Biochemist: How does a small helical protein hold a kinase surface where greasy side chains lie among lysines and arginines? The target is a cyclin-dependent kinase from Davidia involucrata.

The target sequence: MERYRIDGILGDGGFAVVYQATDSITNKTVALKKISLEPDNEIPRNIMREALLLSDLQHENIVRLERVFVYEECIYLVLEYMAMDIRVHMVWKEDKYPGIIKKLLKQMLAGISYCHSQGVLHRDLKPENLLISTRTETLKIADFGFARAFVTPDMTLSPEVVTLGYRAKKHGHGHGHGTRIRHDTDTPTRDFSKK

The starting binder, our first reference: SEELEEEVDDVLEILKDFAEKFGIDEAEIVEEMKEALEENDFEALVKVLEKILDESDDEEFFEDIFEVMIEMLNLFFEYLEKQ

Predicted starting complex, target first:
Amino acid sequence: MERYRIDGILGDGGFAVVYQATDSITNKTVALKKISLEPDNEIPRNIMREALLLSDLQHENIVRLERVFVYEECIYLVLEYMAMDIRVHMVWKEDKYPGIIKKLLKQMLAGISYCHSQGVLHRDLKPENLLISTRTETLKIADFGFARAFVTPDMTLSPEVVTLGYRAKKHGHGHGHGTRIRHDTDTPTRDFSKK
Amino acid sequence: SEELEEEVDDVLEILKDFAEKFGIDEAEIVEEMKEALEENDFEALVKVLEKILDESDDEEFFEDIFEVMIEMLNLFFEYLEKQ
């Protein structure tokens, strides 16, 4: 936490607050997504899923997860900073540059196609989750908190994959065992803060 | 599968309403979308959406186009989940 200096609030919703911050090591602006732990200090299952999925997704139109850390009973996702979402961009944009919106929407489709090719469904596409950099004319898909992995028809499941799915359900709140959860080849066992 | 068939009809109806609103060739777009859904072909879905985007020439409608694209994508994801 000392590594990051809070510069402001980008959003506040229920169990999550997103801060604009400066990384004191890189001097780059980042987004800090702060998630309060549930009662009993359990990590929300959808938050762990978001971190794992994002750590495996590497595409120019997907927001980058740089780090994950725990501090004072909260989980922090260190995310790539983007100045605005697409709704704000549409209103803010006074210039009449033809084709910029079409270019950005094509980038959204590229990002979604990449997620699908990796066995990931975002499931919560909305303007607030489509972040824009006007400097680079780039759109990035954000907020994978509702995302889900899906299994392709030709995927062969190993006992180890099923066991991991069962373990993940025990940390959140689940029912049965993990045979009906995602069974893709996503195994992001690396440090969540790595990027 | 009855819920699945109903979801397909909902998607086709959204696409039809979109084509009428923006003056896009309804018959071709609806047929391509229907084929993408029936084959679970997400790349075909994306191509239909790109075609809709390319055939739209009124920047004042891009916000409406964006909303339709989001609805179609989210509905397709719901369709996949029910399989």
């Amino acid at each position: 936490m000392e590594r990051y200096r809070i510069d402001g609030i980008l959003g506040d919703g229920g169990f999550a607050v997103v801060y604009q911050a400066t990384d004191s090591i890189t001097n780059k602006t980042v987004a800090l997504k702060k998630i309060s732990l549930e009662p009993d200090n359990e990590i929300p299952r959808n938050i762990m899923r978001e971190a794992l999925l994002l750590s495996d997704l590497q595409h120019e139109n997907i927001v980058r997860l740089e780090r994950v850390f725990v501090y004072e009973e909260c989980i922090y996702l260190v995310l790539e900073y983007m100045a605005m979402d697409i709704r704000v961009h549409m209103v803010w944009k006074e210039d009449k540059y033809p084709g910029i919106i079409k270019k950005l929407l094509k980038q959204m489709l590229a990002g979604i196609s990449y997620c699908h090719s990796q066995g990931v469904l975002h499931r919560d596409l909305k303007p607030e989750n489509l972040l824009i950099s006007t400097r680079t004319e780039t759109l990035k898909i954000a907020d994978f908190g509702f995302a889900r992995a899906f299994v392709t028809p030709d995927m062969t499941l190993s006992p180890e994959v099923v066991t991991l799915g069962y373990r993940a359900k025990k940390h959140g709140h689940g029912h049965g065992h993990g045979t009906r959860i995602r069974h893709d080849t996503d195994t992001p066992t690396r440090d969540f803060s790595k990027k | 599968s009855e819920e699945l068939e109903e979801e397909v009809d909902d998607v086709l109806e959204i696409l039809k309403d979109f084509a009428e609103k923006f003056g896009i060739d309804e018959a071709e777009i609806v047929e391509e979308m229907k084929e993408a859904l029936e084959e679970n072909d997400f790349e075909a879905l994306v191509k239909v959406l790109e075609k809709i985007l390319d055939e739209s020439d009124d920047e004042e409608f891009f916000e409406d186009i964006f909303e339709v694209m989001i609805e179609m994508l989210n509905l397709f994801f719901e369709y996949l989940e029910k399989q």

Structural biologist: It has to cover nonpolar patches while accommodating the charges beside them. Here binder helices 3 and 4 face a site made largely of helices and loops. All the structures and binding effects we discuss are computed predictions, with no laboratory measurement behind them. The binder ends at position 83, so higher numbers belong to the target.

Biochemist: Binder E59 hydrogen-bonds to the backbone of target G99, and L73 rests against L125. Would E59D with L73A strengthen the grip?

Structural biologist: No, the predicted grip weakens. D59 meets P98 instead, A73 only grazes I112 and L125, and the L53 backbone bond to K102 disappears. Both side chains may be too short, though their effects can't be separated.

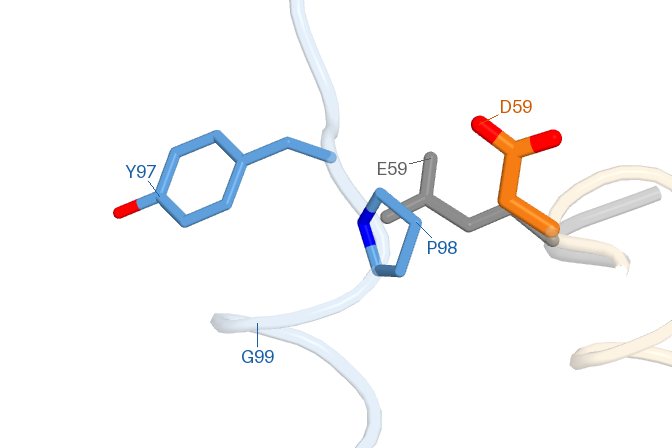
E59D near target Y97, P98 and G99, with the old side chain gray, the new one orange and target residues blue. Only one of the repeated predictions is pictured each time, with dashes for its possible hydrogen bonds; only those that persist from model to model count as bonds in the text.

Biochemist: F42, in helix 3, covers target I112, S113 and H116, while N74 hydrogen-bonds to the L125 backbone. Will the target be bound less tightly after F42T and N74T?

Structural biologist: No, about equally tightly in the model. T42 hydrogen-bonds to H116, T74 finds no lasting partner, and L73 reaches I112. The gains may offset the losses.

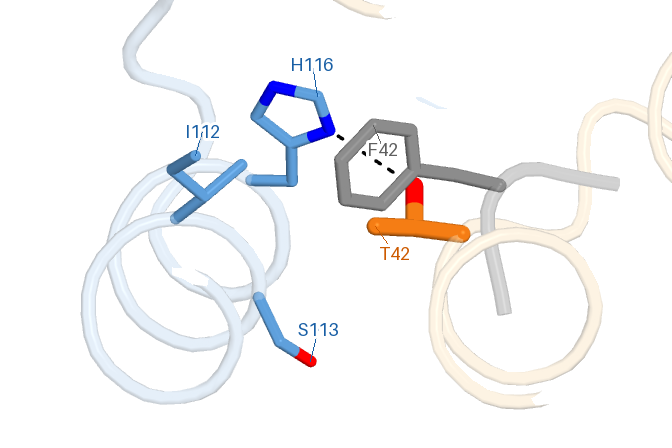
F42T with target I112, S113 and H116.

Biochemist: L73 and N74 both touch target L125. Might the L73V, N74M mutant be expected to bind more poorly?

Structural biologist: No, predicted binding is similar. V73 lies against I112 and M74 against R123, while F62 takes over I86 and M90 from F66. Repacking seems to absorb the changes, and the N74 hydrogen bond again looks dispensable.

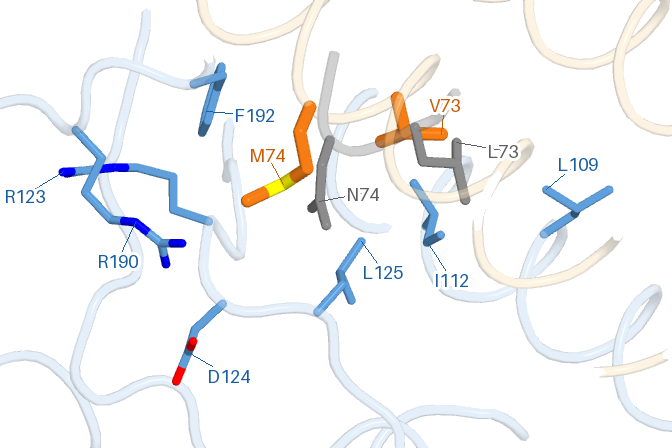
L73V and N74M near target I112, R123 and L125.

Biochemist: Should L73W with E81Q be avoided? L73 touches target L125, and E81 forms a salt bridge with R123.

Structural biologist: Yes, computed binding drops. W73 spans I112, L121 and L125, but N74 loses its hydrogen bond and Q81 hardly reaches R123. The bulky indole may displace helix 4, and the lost charge could also contribute.

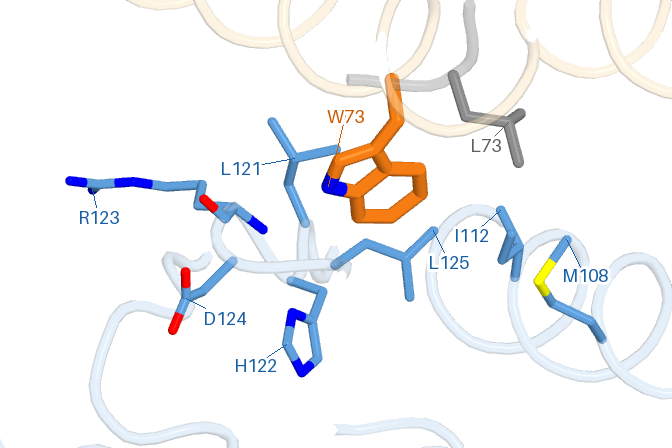
L73W among target I112, L121 and L125.

Biochemist: Does F42W with E50A strengthen the hold? F42 sits over target I112, S113 and H116, and E50 just brushes L109.

Structural biologist: No, modelled binding gets weaker. W42 touches H116 and L121 instead, A50 makes little contact, and both L53 and S56 lose their backbone bonds to K102. That suggests a disturbance along helix 3, from either change.

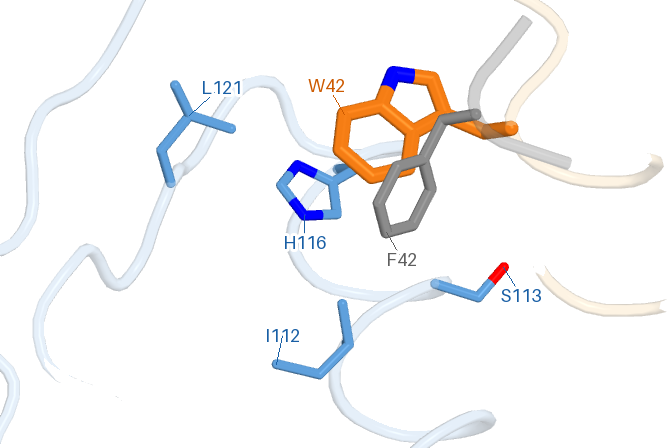
F42W beside target I112, S113, H116 and L121.

Biochemist: I70 contacts target M108 and L125. Would I70V, with F42S removing the ring beside H116, improve the grip?

Structural biologist: No, predicted binding stays roughly level. S42 hydrogen-bonds to H116, V70 keeps only L125, and F62 again replaces F66 at I86 and M90. As with threonine, a small hydroxyl side chain seems an adequate substitute at 42.

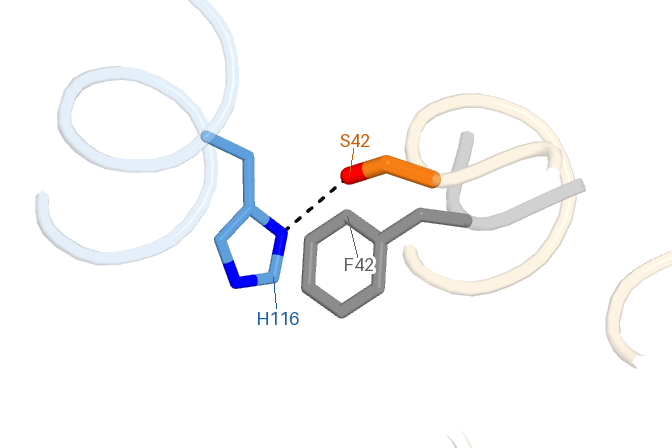
F42S beside target H116, with the old binder superimposed on the new pose.

Biochemist: Will binding loosen after F42Y and E59M? These alter the ring over target I112, S113 and H116, and the side chain bonded to G99.

Structural biologist: No, the model has it about as tight. Y42 keeps those neighbours and adds hydrogen bonding to S113, while M59 meets E94 and I101. Binder F62, E63 and M69 lose contacts, perhaps cancelling the gains.

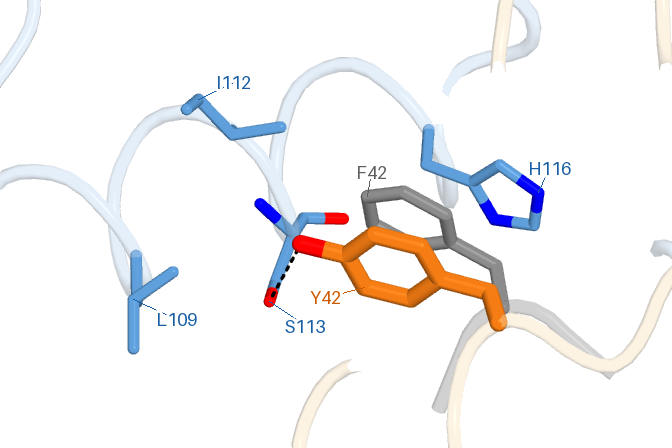
F42Y with target I112, S113 and H116.

Biochemist: E50 skims target L109, and E81 pairs with R123. Might E50L with E81K bind more poorly?

Structural biologist: No, binding should be similar, by prediction. L50 settles against L109, while K81 makes only glancing contact with R123 and R148. Either the salt bridge matters little or the leucine compensates.

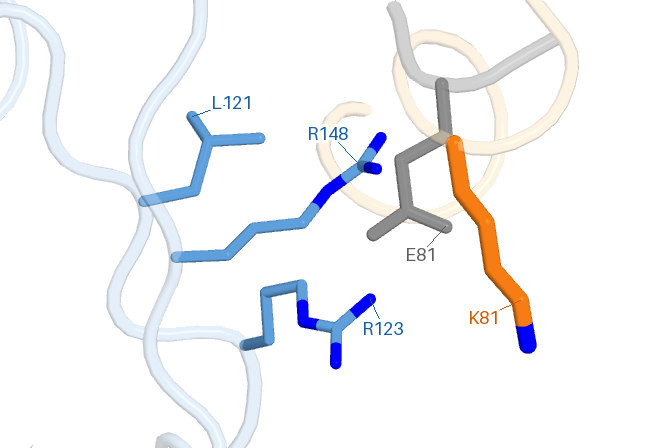
E81K near target L121, R123 and R148.

Biochemist: S56, in the loop after helix 3, bonds through its backbone to target K102, and L80 touches L121. Should S56N with L80Y be avoided?

Structural biologist: No, the pair boosts predicted binding and becomes the reference. N56 keeps the backbone bond, and Y80 reaches F150 as well as L121. A ring extending over more nonpolar surface is a plausible reason, though neither change appears alone.

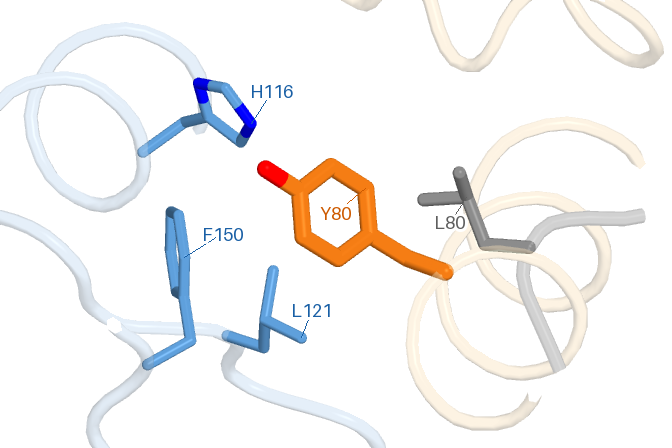
L80Y with target H116, L121 and F150.

Biochemist: In that reference, F62 lies against target I101 and K102, and E67 forms a salt bridge with R87. Do F62L and E67D strengthen the hold?

Structural biologist: Yes, computed binding strengthens, and both are carried forward. L62 and D67 keep the same partners, while the binder moves and E59 loses its bond to G99. The contacts don't explain the gain.

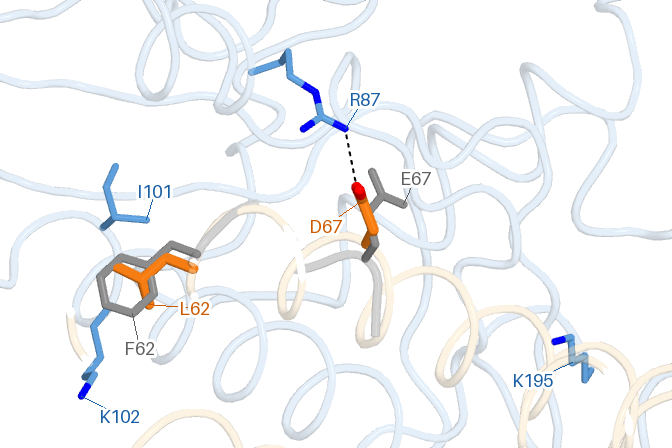
F62L and E67D near target R87, I101 and K102.

Biochemist: L53 touches target K102, L105 and K106, and I70 touches M108 and L125. Would L53Y with I70L tighten the grip?

Structural biologist: No, it is predicted to weaken. Y53 keeps those contacts and L70 adds K126, P127 and L130, but the salt bridge from D54 to K106 breaks. Tyrosine may be too bulky between the lysines.

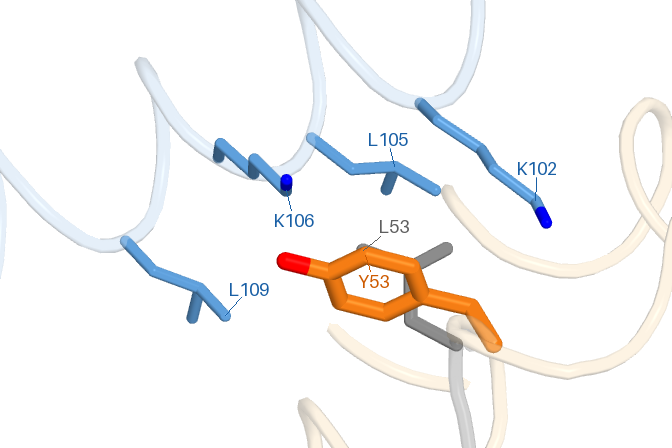
L53Y among target K102, L105, K106 and L109.

Biochemist: L49 rests on target L109, and D57 pairs with K102. Will the target be held less tightly after L49R and D57L?

Structural biologist: Yes, far less tightly in the prediction, which yields no reliable arrangement of the complex. New contacts are therefore unknown. Putting charge against a leucine and removing a lysine's acidic partner could both be costly.

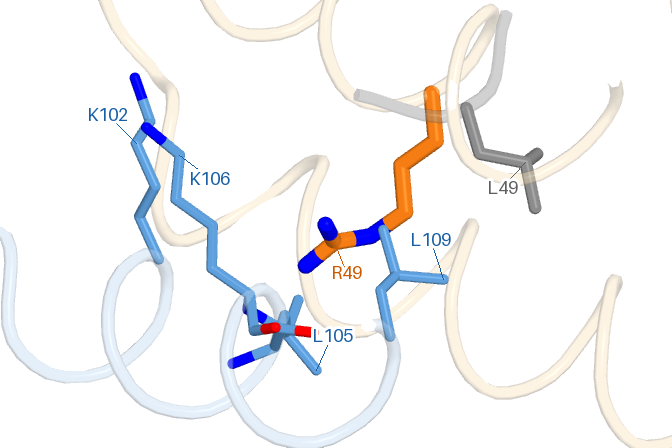
L49R superimposed on the earlier design's pose, near target K102, L105, K106 and L109.

Biochemist: D54 forms a salt bridge with target K106, as D57 does with K102. Might D54T with D57Y bind more poorly?

Structural biologist: Yes, poorer binding is expected. T54 and Y57 scarcely meet their lysines. Neutral side chains cannot replace the charge pairing, which suggests at least one of these acids matters.

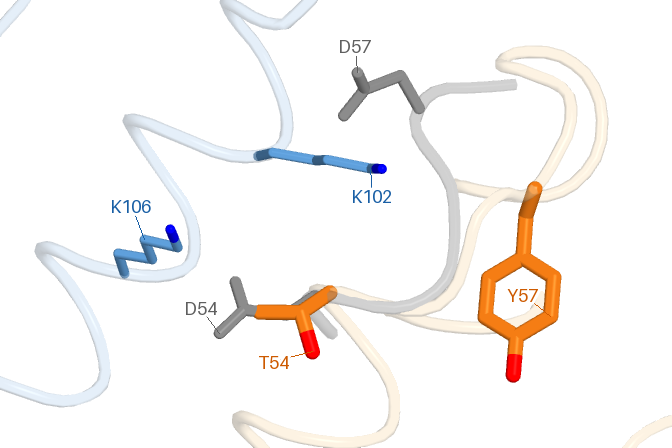
D54T and D57Y beside target K102 and K106.

Biochemist: Should we avoid combining L53Y, where leucine meets target K102, L105 and K106, with E81Q, where glutamate pairs with R123?

Structural biologist: Yes, modelled binding falls. Y53 adds L109, and Q81 touches L121 and R123 without a salt bridge. The backbone bonds from 53 and 56 to K102 vanish, as does the D54 bridge, again suggesting crowding by tyrosine.

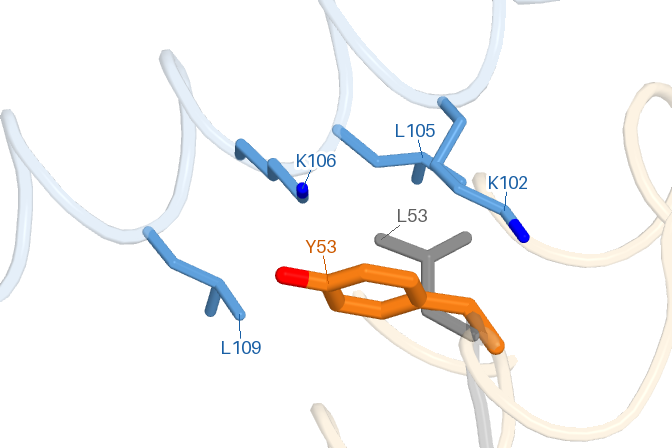
L53Y with target K102, L105, K106 and L109.

Biochemist: F42 covers target I112, S113 and H116, and V46 lightly touches L109 and S113. Does F42H with V46G strengthen binding?

Structural biologist: No, the predicted hold gets weaker. H42 retains only H116, without the hydrogen bond that serine or threonine makes, and G46 offers almost no contact. Glycine may also destabilize helix 3.

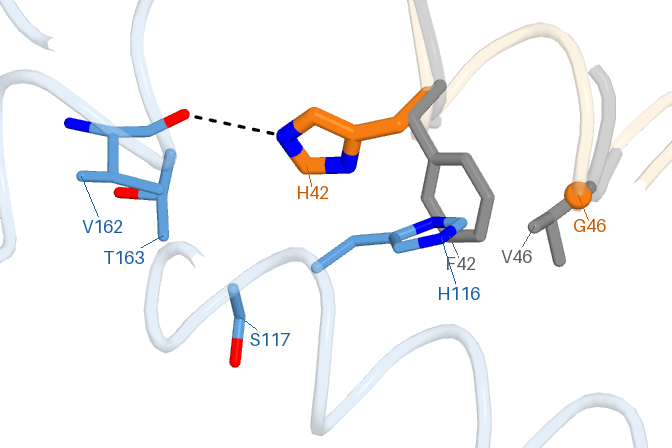
F42H and V46G with target H116, S117, V162 and T163, the old binder superimposed on the new pose.

Biochemist: M69 lies against target L105, M108 and L109. Would M69K improve the grip if L53Y also replaces the leucine beside K102, L105 and K106?

Structural biologist: No, the predicted grip is much weaker, and the model cannot place the binder with confidence. The other L53Y mutants suffer less, so burying lysine's charge in that nonpolar patch is the likely extra cost.

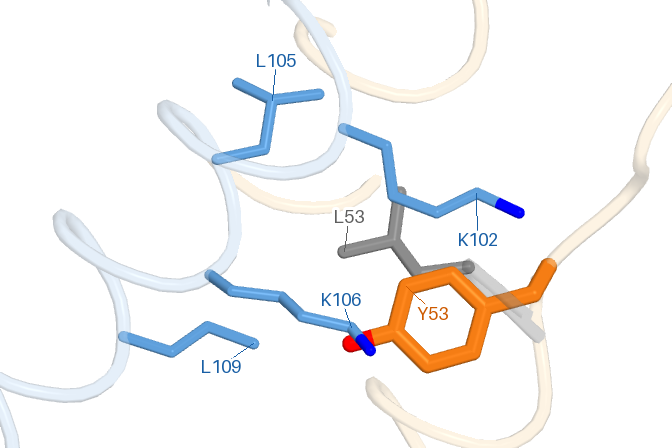
L53Y superimposed on the earlier design's pose, beside target K102, L105, K106 and L109.

Biochemist: F66 contacts target I86, R87, M90, L105, P127 and L130, while E78 has no stable partner. Will binding be looser after F66L and E78R?

Structural biologist: No, it is computed to be tighter, making this the reference. L66 keeps I86, M90 and L105, and R78 has no stable partner either. I70 trades M108 for K126 and P127, and L73 gains I112. Leucine may let helix 4 seat better, though an indirect effect of R78 remains possible.

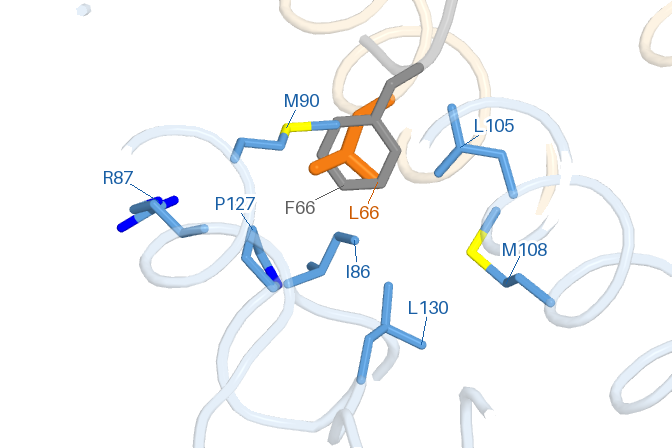
F66L among target I86, M90, L105, P127 and L130.

Biochemist: F77 lies against target I112, L121, H122, R123 and L125, and E50 grazes L109. Might E50L with F77M bind more poorly?

Structural biologist: No, similar binding is predicted. M77 keeps the same neighbours, L50 meets L109, and L66 gains M108. Flexible methionine apparently fills the ring's space, and the extra contacts bring no clear benefit.

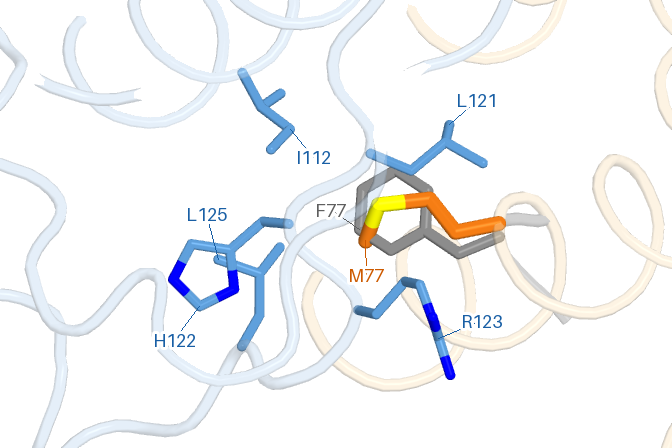
F77M with target I112, L121, H122, R123 and L125, the old binder superimposed on the new pose.

Biochemist: Which design comes out best overall?

Structural biologist: The one carrying S56N, F62L, F66L, E67D, E78R and L80Y. It is predicted to bind far better than the start, with a confidently modelled interface.

Its sequence: SEELEEEVDDVLEILKDFAEKFGIDEAEIVEEMKEALEENDFEALVKVLEKILDENDDEEFLEDILDVMIEMLNLFFRYYEKQ

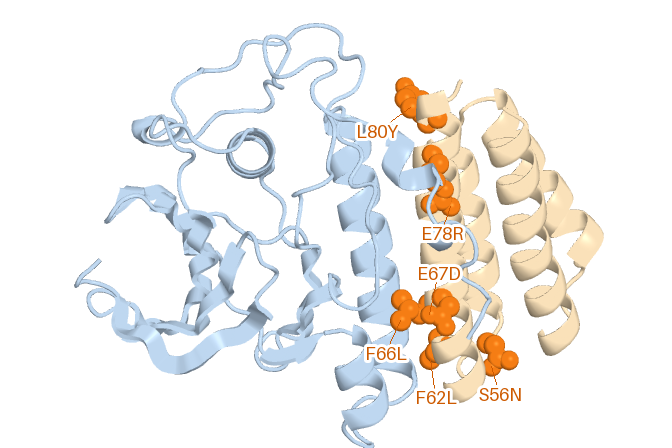
The final complex, with the target pale blue, the binder pale orange and side chains that differ from the start as orange spheres.

Biochemist: So what does this target want from a binder?

Structural biologist: The predictions favor a nonpolar core of moderate bulk. Binder L49, L53 and M69 cover the target helix around L105 and L109, L62 meets I101, and L66 meets I86 and M90. I70, L73 and phenylalanine or methionine at 77 gather around target L125, while tyrosine at 80 reaches L121 and F150.

At the rim, they favor acids at 54 and 57 for target K106 and K102, with the backbone bonds to K102 preserved. The polar contacts of N74 and E81 seem more negotiable, and position 42 accepts phenylalanine, tyrosine, serine or threonine.

Since all changes come in pairs, individual blame is uncertain. The predictions argue most strongly against mutants with positive charge at 49 or 69. They also disfavor those with tyrosine at 53, tryptophan at 42 or 73, alanine at 73, histidine at 42 alongside glycine at 46, or no acids facing the target's lysines.